Designing a minibinder for the Ras-GAP domain of RASAL3

The target is the Ras-GAP domain of human RAS protein activator like-3: GRAQALVTDLGTAELARCGGREALLFRENTLATKAIDEYMKLVAQDYLQETLGQVVRRLCASTEDCEVDPSKCPASELPEHQARLRNSCEEVFETIIHSYDWFPAELGIVFSSWREACKERGSEVLGPRLVCASLFLRLLCPAILAPSLFGLAPDHPAPGPARTLTLIAKVIQNLANRAPFGEKEAYMGFMNSFLEEHGPAMQCFLDQV

The starting binder has 63 residues and three helices: MTVKELAERILEAYKNISPNDPYFIAERILVYGEDDGEFDEEYFKRNVKLLEEAEEILKPYLQ

Structure prediction before any mutation:
């Protein structure tokens, strides 16, 4: 409807203003990103619950330690924590890539319109970047980081589970961006093999939405 | 939902930006690689300054 057209138009206008600063597109708070944020809150609640609700609530209740930063974890515990984190990331990854059947049609139309607008401007690679930024940076990953703010849990999780959810969100975001962990987050480098292994399936999912 | 309702929500989101804004927290953690989101006064000031521009752009939709 007209609300959908507003979101589409603001994104397209931001694309037109971008002028070569394409790397920053949809990564900052702008009118376009606030519009997509609010629109997704309205149309994607069921999608969030069906995709992330169960796994996030279980992780919020878990007492398992998944700390992988060597400065915060005894060296003897690190391999077990790394295995736990990998397994949890696998589960979250699987729920996401198999969620196409209940993906909100309203978002699909916006994403399709953005892809077409980018094609028409000769910037075919930008469409997928906008979709990824909206779906992951502005919906799925924030919902993992702060589940109570997205209706997935009644309260903010305790510090341990909150840390685990933060680490999972980092993995999922890097996977969606096709960006390996670098020196800034060196303690996450062991997950780069996970990113390589699951990158193609994540990109296939992003092409479908 | 109507386009007016969406425009009203967008303006309300701008008016209520706080250090606990989930998108601010997500940006700090996921883009900048921080361990948690900490208050960034310059970021907050930028968003407040943009509110006046947002009101002008959204005005036709608020009718």
């Amino acid at each position: 409807g007209r609300a959908q057209a507003l979101v589409t138009d603001l994104g397209t206008a931001e694309l037109a203003r971008c002028g070569g600063r394409e790397a920053l597109l949809f990564r900052e708070n702008t009118l376009a990103t606030k519009a997509i944020d609010e629109y997704m809150k309205l149309v994607a609640q069921d999608y969030l619950q069906e995709t992330l609700g169960q796994v996030v609530r279980r992780l919020c209740a878990s007492t398992e330690d998944c700390e992988v930063d060597p400065s915060k974890c005894p060296a003897s515990e690190l391999p077990e924590h790394q295995a736990r984190l990998r397994n949890s990331c696998e589960e979250v990854f699987e729920t996401i890539i198999h969620s196409y059947d209940w993906f909100p049609a309203e978002l699909g139309i916006v994403f399709s319109s953005w892809r077409e607008a980018c094609k028409e401007r000769g910037s075919e690679v930008l469409g997928p970047r906008l979709v990824c930024a909206s779906l992951f940076l502005r919906l799925l990953c924030p919902a993992i980081l702060a589940p109570s703010l997205f209706g997935l849990a009644p309260d903010h999780p305790a510090p341990g589970p909150a840390r685990t959810l933060t680490l999972i969100a980092k993995v999922i975001q890097n996977l969606a961006n096709r960006a390996p962990f670098g020196e800034k987050e060196a303690y996450m480098g062991f997950m780069n093999s996970f990113l390589e292994e699951h990158g193609p399936a994540m990109q296939c999912f992003l092409d479908q939405v | 939902m109507t386009v007016k309702e969406l425009a009203e929500r967008i303006l309300e989101a701008y008016k209520n930006i706080s250090p606990n804004d989930p998108y601010f927290i997500a940006e700090r953690i996921l883009v900048y690689g921080e361990d948690d989101g900490e208050f960034d006064e310059e970021y907050f000031k930028r968003n407040v300054k943009l509110l006046e521009e947002a009101e002008e752009i959204l005005k036709p939709y608020l009718q």

Binder helix 1 lies along target Leu6, Lys34, Ala35 and Glu38. Helix 2 covers a largely nonpolar patch that includes target Leu137, Pro142, Leu145 and Phe150, and the following loop reaches target Lys72 and Arg163. Helix 3 rests against target Leu31. All structures and binding outcomes described here are computed, not measured.

The first design, Met1Trp + Tyr23Met, is about as likely to bind as the start, by the model. Trp1 keeps methionine's contact with target Leu42 and adds backbone hydrogen bonds to target Arg2 and Ala3. Met23 retains tyrosine's packing against target Asp37, Arg138 and Pro142 but loses Lys41 and Phe150. Gain and loss may cancel, or both may matter little. The starting sequence is kept.

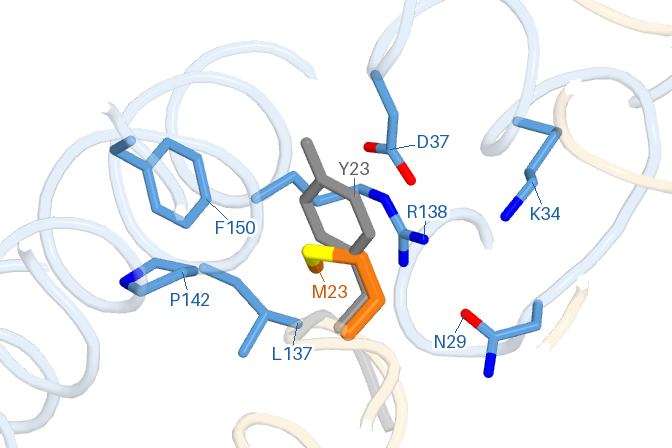
Tyr23Met near target Asp37, Arg138, Pro142 and Phe150, with the old side chain gray, the new one orange and target residues blue. Dashes in these pictures mark polar contacts in a single prediction; the text counts only contacts that most of the models share.

Thr2Trp + Ile10Trp makes binding far less likely, by the model, and is discarded. Thr2 only grazes target Ala3, whereas Ile10 fits against target Ala35 and Glu38. The altered binder cannot be placed reliably, so its contacts are unknown. Tryptophan may be too bulky for the space that isoleucine fills, although either replacement could be responsible.

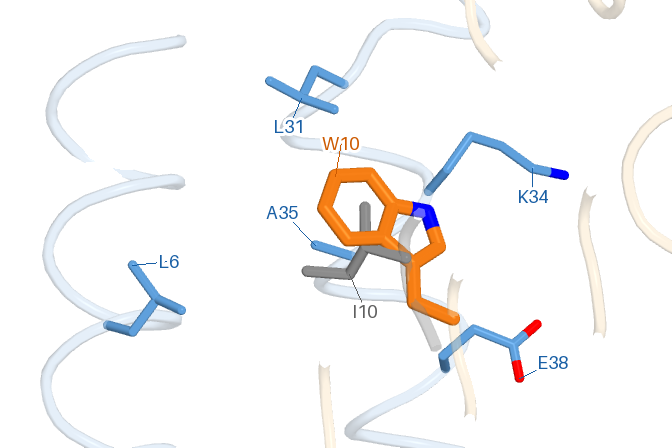
Ile10Trp beside target Lys34, Ala35 and Glu38.

With Tyr23Arg + Val31Lys, the model finds the binder less likely to bind, and the start again stands. The Tyr23 ring normally meets target Pro142 and Phe150, and Val31 meets target Leu137. No dependable arrangement emerges for the new side chains. Both are charged, and shedding their water against these nonpolar partners would probably be costly.

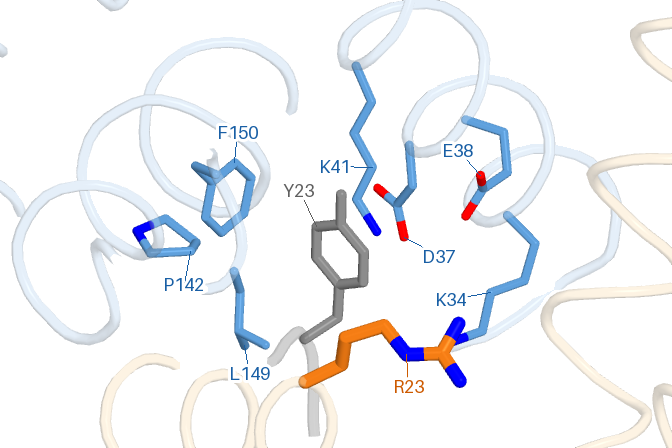
Tyr23Arg among target Asp37, Lys41, Pro142 and Phe150.

Next comes Val3Trp + Gly33Tyr, which the model rates more likely to bind. Val3 touches target Arg2 and Leu6; tryptophan instead spreads over target Gly1, Ala5 and Leu6, with a backbone hydrogen bond to Gly1. Tyr33 packs against target Lys184 and Glu185, which glycine hardly reaches. Added surface at either site could explain the gain. Both replacements enter the best design so far.

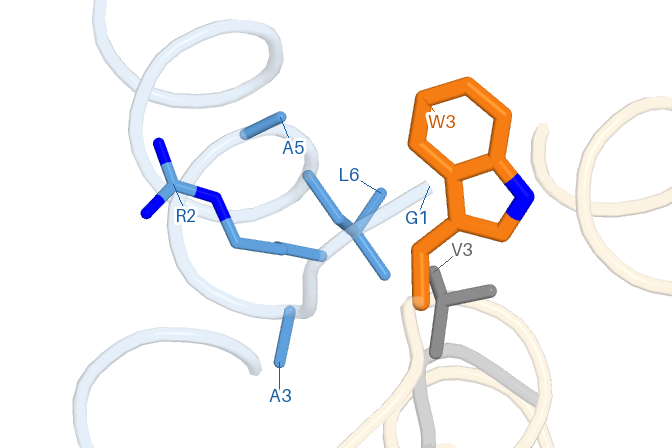
Val3Trp with target Gly1, Arg2, Ala5 and Leu6.

Adding Pro19Val + Ile29Val gives a design far less likely to bind, by the model, so neither is kept. Pro19 has no stable target contact, but its rigid ring may shape the loop before helix 2. Ile29 lies against target Leu145, Thr166 and Lys170, and valine offers one carbon fewer. The new complex is too uncertain to show which change matters.

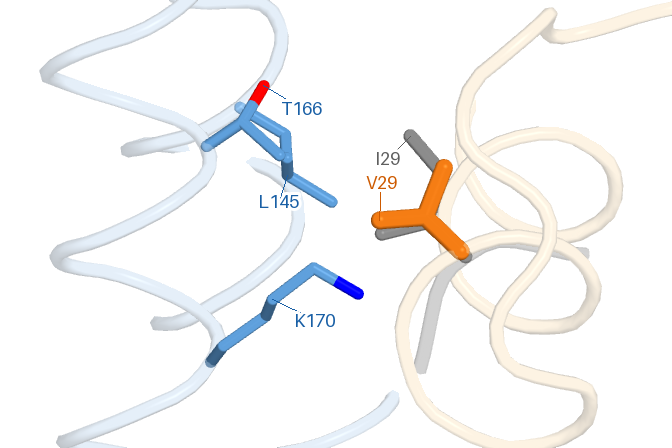
Ile29Val beside target Leu145, Thr166 and Lys170.

Pro22Thr + Asp35Trp is predicted to be much less likely to bind and is set aside. Pro22 packs against target Leu149 and Phe150, while Asp35 forms salt bridges with target Lys72 and Arg163. The model settles on no placement for the variant. Plausibly, threonine's hydroxyl suits the nonpolar patch poorly, or the loop suffers from losing its negative charge.

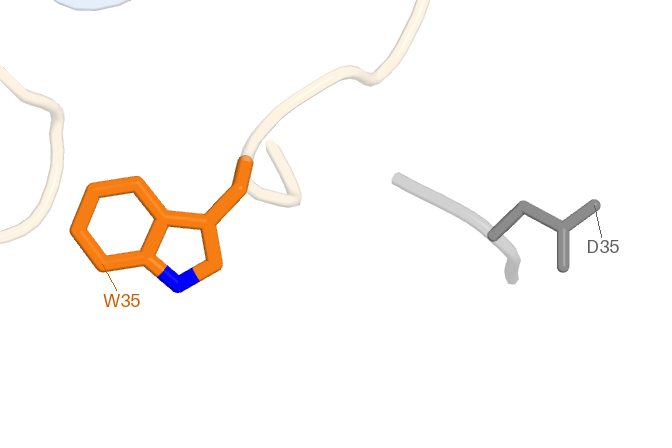
Asp35Trp, with the old binder overlaid on the new pose and no target residue near enough to draw.

For Trp3Val + Glu27Phe, the modelled likelihood of binding falls sharply, and the best design so far is unchanged. The tryptophan covering target Gly1, Ala5 and Leu6 is removed, and Glu27, which skirts target Arg27, Glu28 and Asn29, becomes a large nonpolar ring. No trustworthy structure results. Since the starting binder accommodates Val3, suspicion falls on phenylalanine in these polar surroundings.

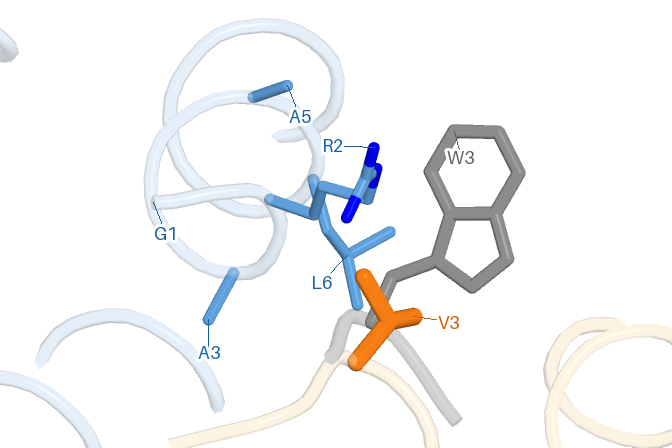
Trp3Val near target Gly1, Ala5 and Leu6.

Pro22Asp + Phe24Thr leaves the binder far less likely to bind, by the model, and is dropped. Phe24 had rested on target Asn29, and Pro22 on target Leu149 and Phe150; where their replacements sit is unclear. Both designs with a polar residue at position 22 fare badly, suggesting that proline suits this nonpolar spot at the start of helix 2, though each carries a second change.

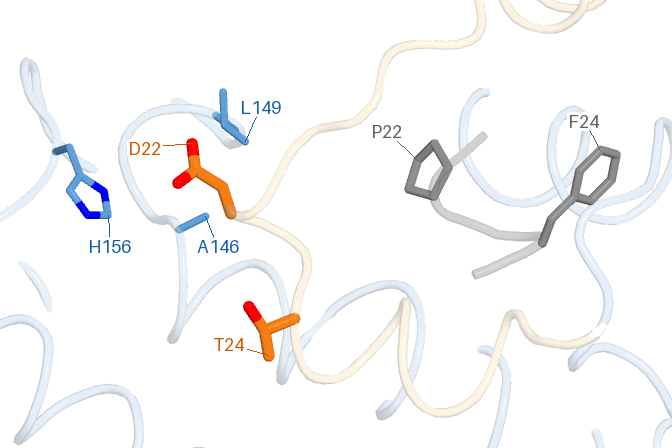
Pro22Asp + Phe24Thr with target Ala146, Leu149 and His156, the old binder overlaid on the new pose.

Trp3Val + Tyr14Leu is more likely to bind, by the model, and becomes the best design so far. Val3 gives up tryptophan's backbone hydrogen bond and packs against target Arg2, Ala3 and Leu6. Leu14 rests on target Lys34, as tyrosine did, so the local contacts do not explain the gain. Elsewhere, binder Asp35 gains a salt bridge to target Lys170. The result strengthens the inference that phenylalanine did the harm in Trp3Val + Glu27Phe.

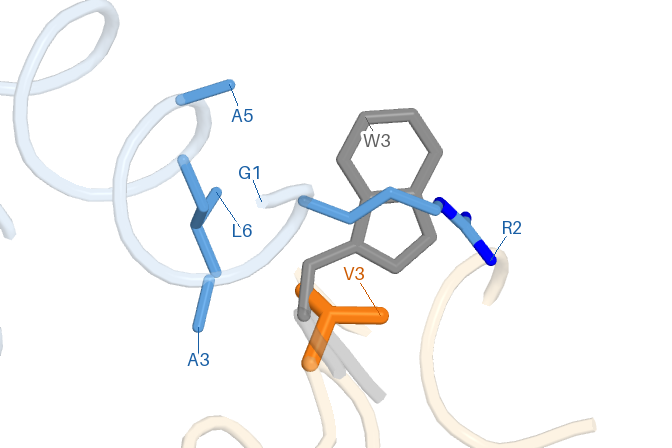
Trp3Val beside target Arg2, Ala3 and Leu6.

With Ala13Ser + Tyr33Gly, binding becomes more likely, by the model, and both replacements are carried forward. Ser13 keeps alanine's packing against target Glu38 and adds hydrogen bonds to target Lys34 and Glu38, as befits a hydroxyl that can both accept and donate. Gly33 largely gives up tyrosine's contact with target Lys184 and Glu185, but neighboring binder Glu34 gains a backbone hydrogen bond to target Lys170. The serine, a more pliable loop, or both may be responsible.

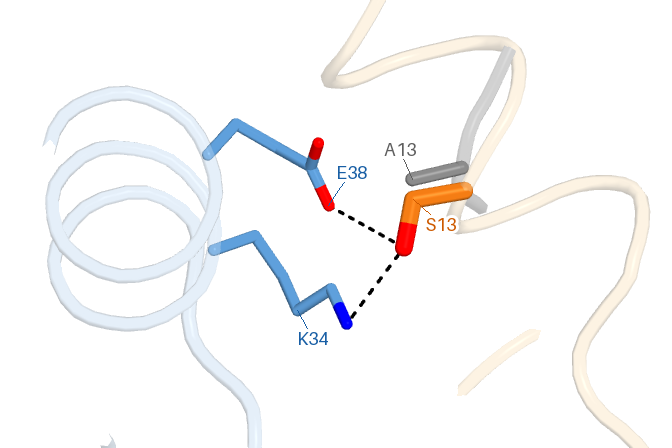
Ala13Ser beside target Lys34 and Glu38.

The model judges Asn20Asp + Leu50Val far less likely to bind, so the pair is not kept. Asn20 brushes target Leu149, while aspartate makes no lasting contact. Leu50 spans target Asn29, Thr30 and Leu31, but the shorter valine reaches only Thr30. Binder Ser13 also loses its hydrogen bonds, and Pro22 loses target Phe150. Thinner packing under helix 3 or the new loop charge may shift the binder.

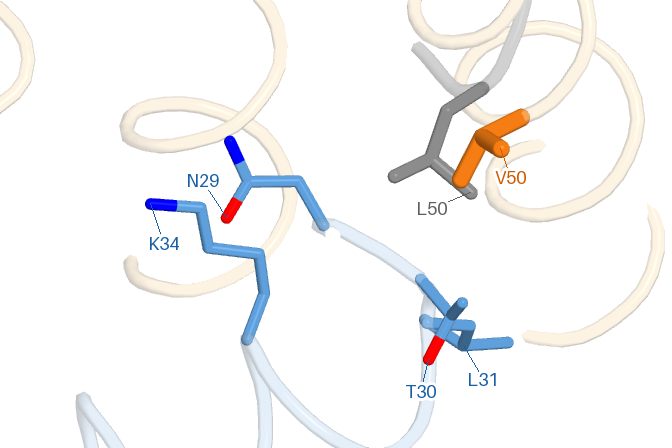
Leu50Val near target Asn29, Thr30 and Leu31.

Glu27Gln + Val31Thr is slightly less likely to bind, by the model, and the best design so far stands. Glu27 hardly reaches target Arg27, whereas glutamine forms a hydrogen bond to the backbone of target Leu137. Val31 lies against target Arg27 and Leu137, but the more polar threonine only grazes Leu137. That loss, together with the loss of the Ser13 hydrogen bonds, may just outweigh the new contacts.

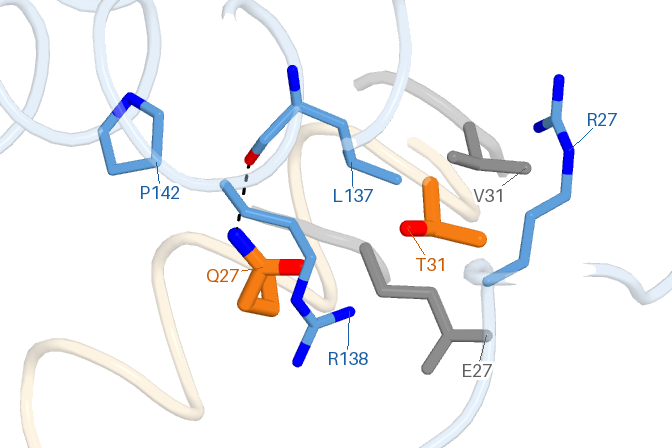
Glu27Gln + Val31Thr with target Arg27, Leu137, Arg138 and Pro142.

Tyr23Ser + Ile29Val makes binding a little less likely, by the model, and is also set aside. Ser23 trades tyrosine's broad packing for hydrogen bonds to target Asn29 and Lys34, which may partly compensate. Val29 keeps target Leu145 and the backbone hydrogen bond to Lys170, but no longer packs against Thr166 or Lys170. Because the cost here is small, the proline replacement seems the likelier cause of the large drop with Pro19Val + Ile29Val.

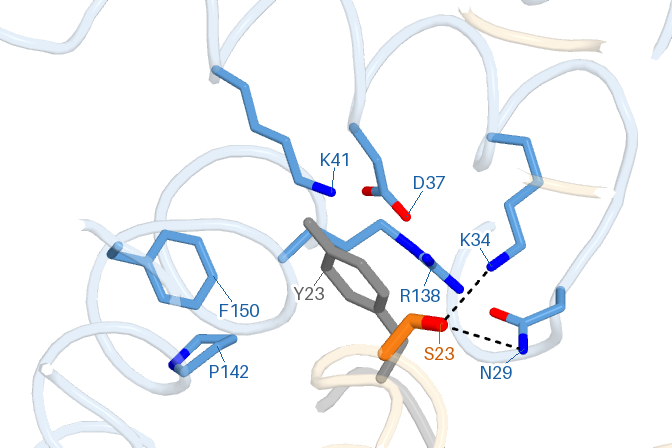
Tyr23Ser among target Asn29, Lys34, Asp37, Pro142 and Phe150.

Ser13Tyr + Ile29Met is far less likely to bind, by the model, and is discarded. Tyr13 keeps a hydrogen bond to target Lys34 but lacks serine's bond to Glu38. Met29 retains the backbone hydrogen bond to target Lys170 while losing all of isoleucine's packing, including the contact with target Leu145 that valine preserved. Excess bulk at position 13 or a poorly seated flexible chain at 29 could explain the drop.

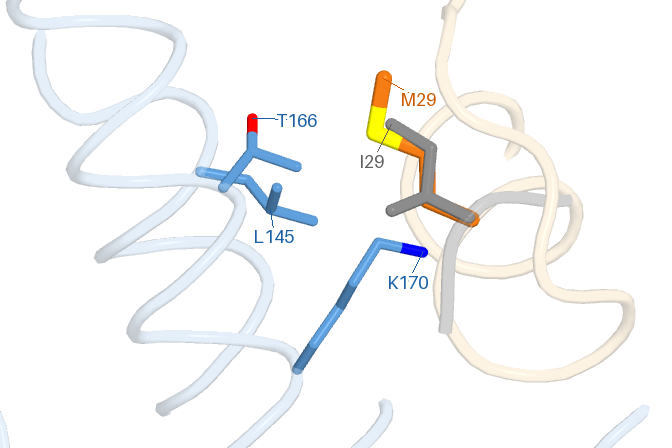
Ile29Met near target Leu145, Thr166 and Lys170.

With Ser13Ala + Glu27Gln, the binder is less likely to bind, by the model, and neither replacement is kept. Ala13 still touches target Glu38 but has no hydroxyl to bond with it or with target Lys34. Gln27, unlike glutamate, forms hydrogen bonds to target Glu28 and the backbone of target Arg27. Since the other design containing Gln27 slipped only slightly, removing the serine probably accounts for much of this loss.

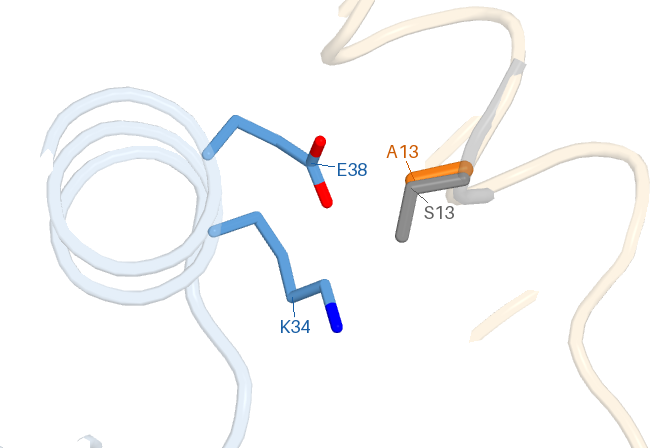
Ser13Ala beside target Lys34 and Glu38.

The best design overall is the one reached with Ala13Ser + Tyr33Gly: MTVKELAERILESLKNISPNDPYFIAERILVYGEDDGEFDEEYFKRNVKLLEEAEEILKPYLQ

Positions 3 and 33 have returned to their original residues, so it differs from the start only by Ala13Ser + Tyr14Leu. By the model it is far more likely to bind than the start, and its interface is predicted with confidence.

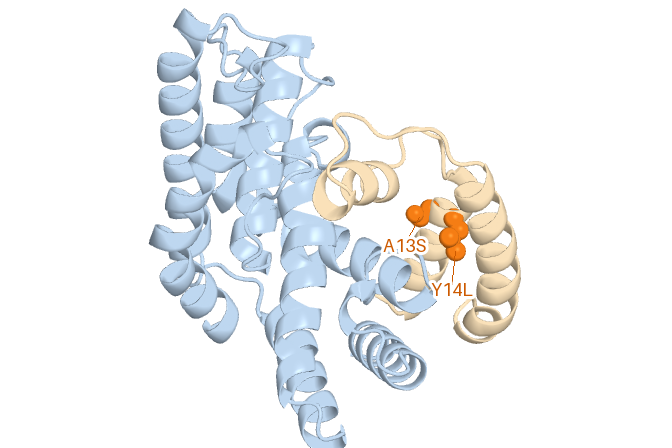
The final complex, with the target pale blue, the binder pale orange and the side chains of Ala13Ser + Tyr14Leu as orange spheres.

Along binder helix 1, the predictions favor a small hydrogen-bonding serine at position 13, facing target Lys34 and Glu38, together with leucine at 14. Around them, Leu6 and Ile10 supply moderately sized nonpolar side chains, and Arg9 pairs with target Glu38. On helix 2, the favored set is Pro22 against target Leu149 and Phe150, a large uncharged residue at 23, and branched nonpolar residues at 29, 30 and 31 over target Leu137 and Leu145. The best design also keeps Pro19 in the preceding loop, an acidic residue at 35 for target Lys72 and Arg163, and Leu50 against target Leu31.

The predictions disfavor designs with bulky rings at binder positions 10, 13 or 27, polar residues at 22, positive charges at 23 and 31, methionine at 29, tryptophan at 35 or a shortened side chain at 50. Each of these was tested alongside another replacement, so the individual warnings remain inferences.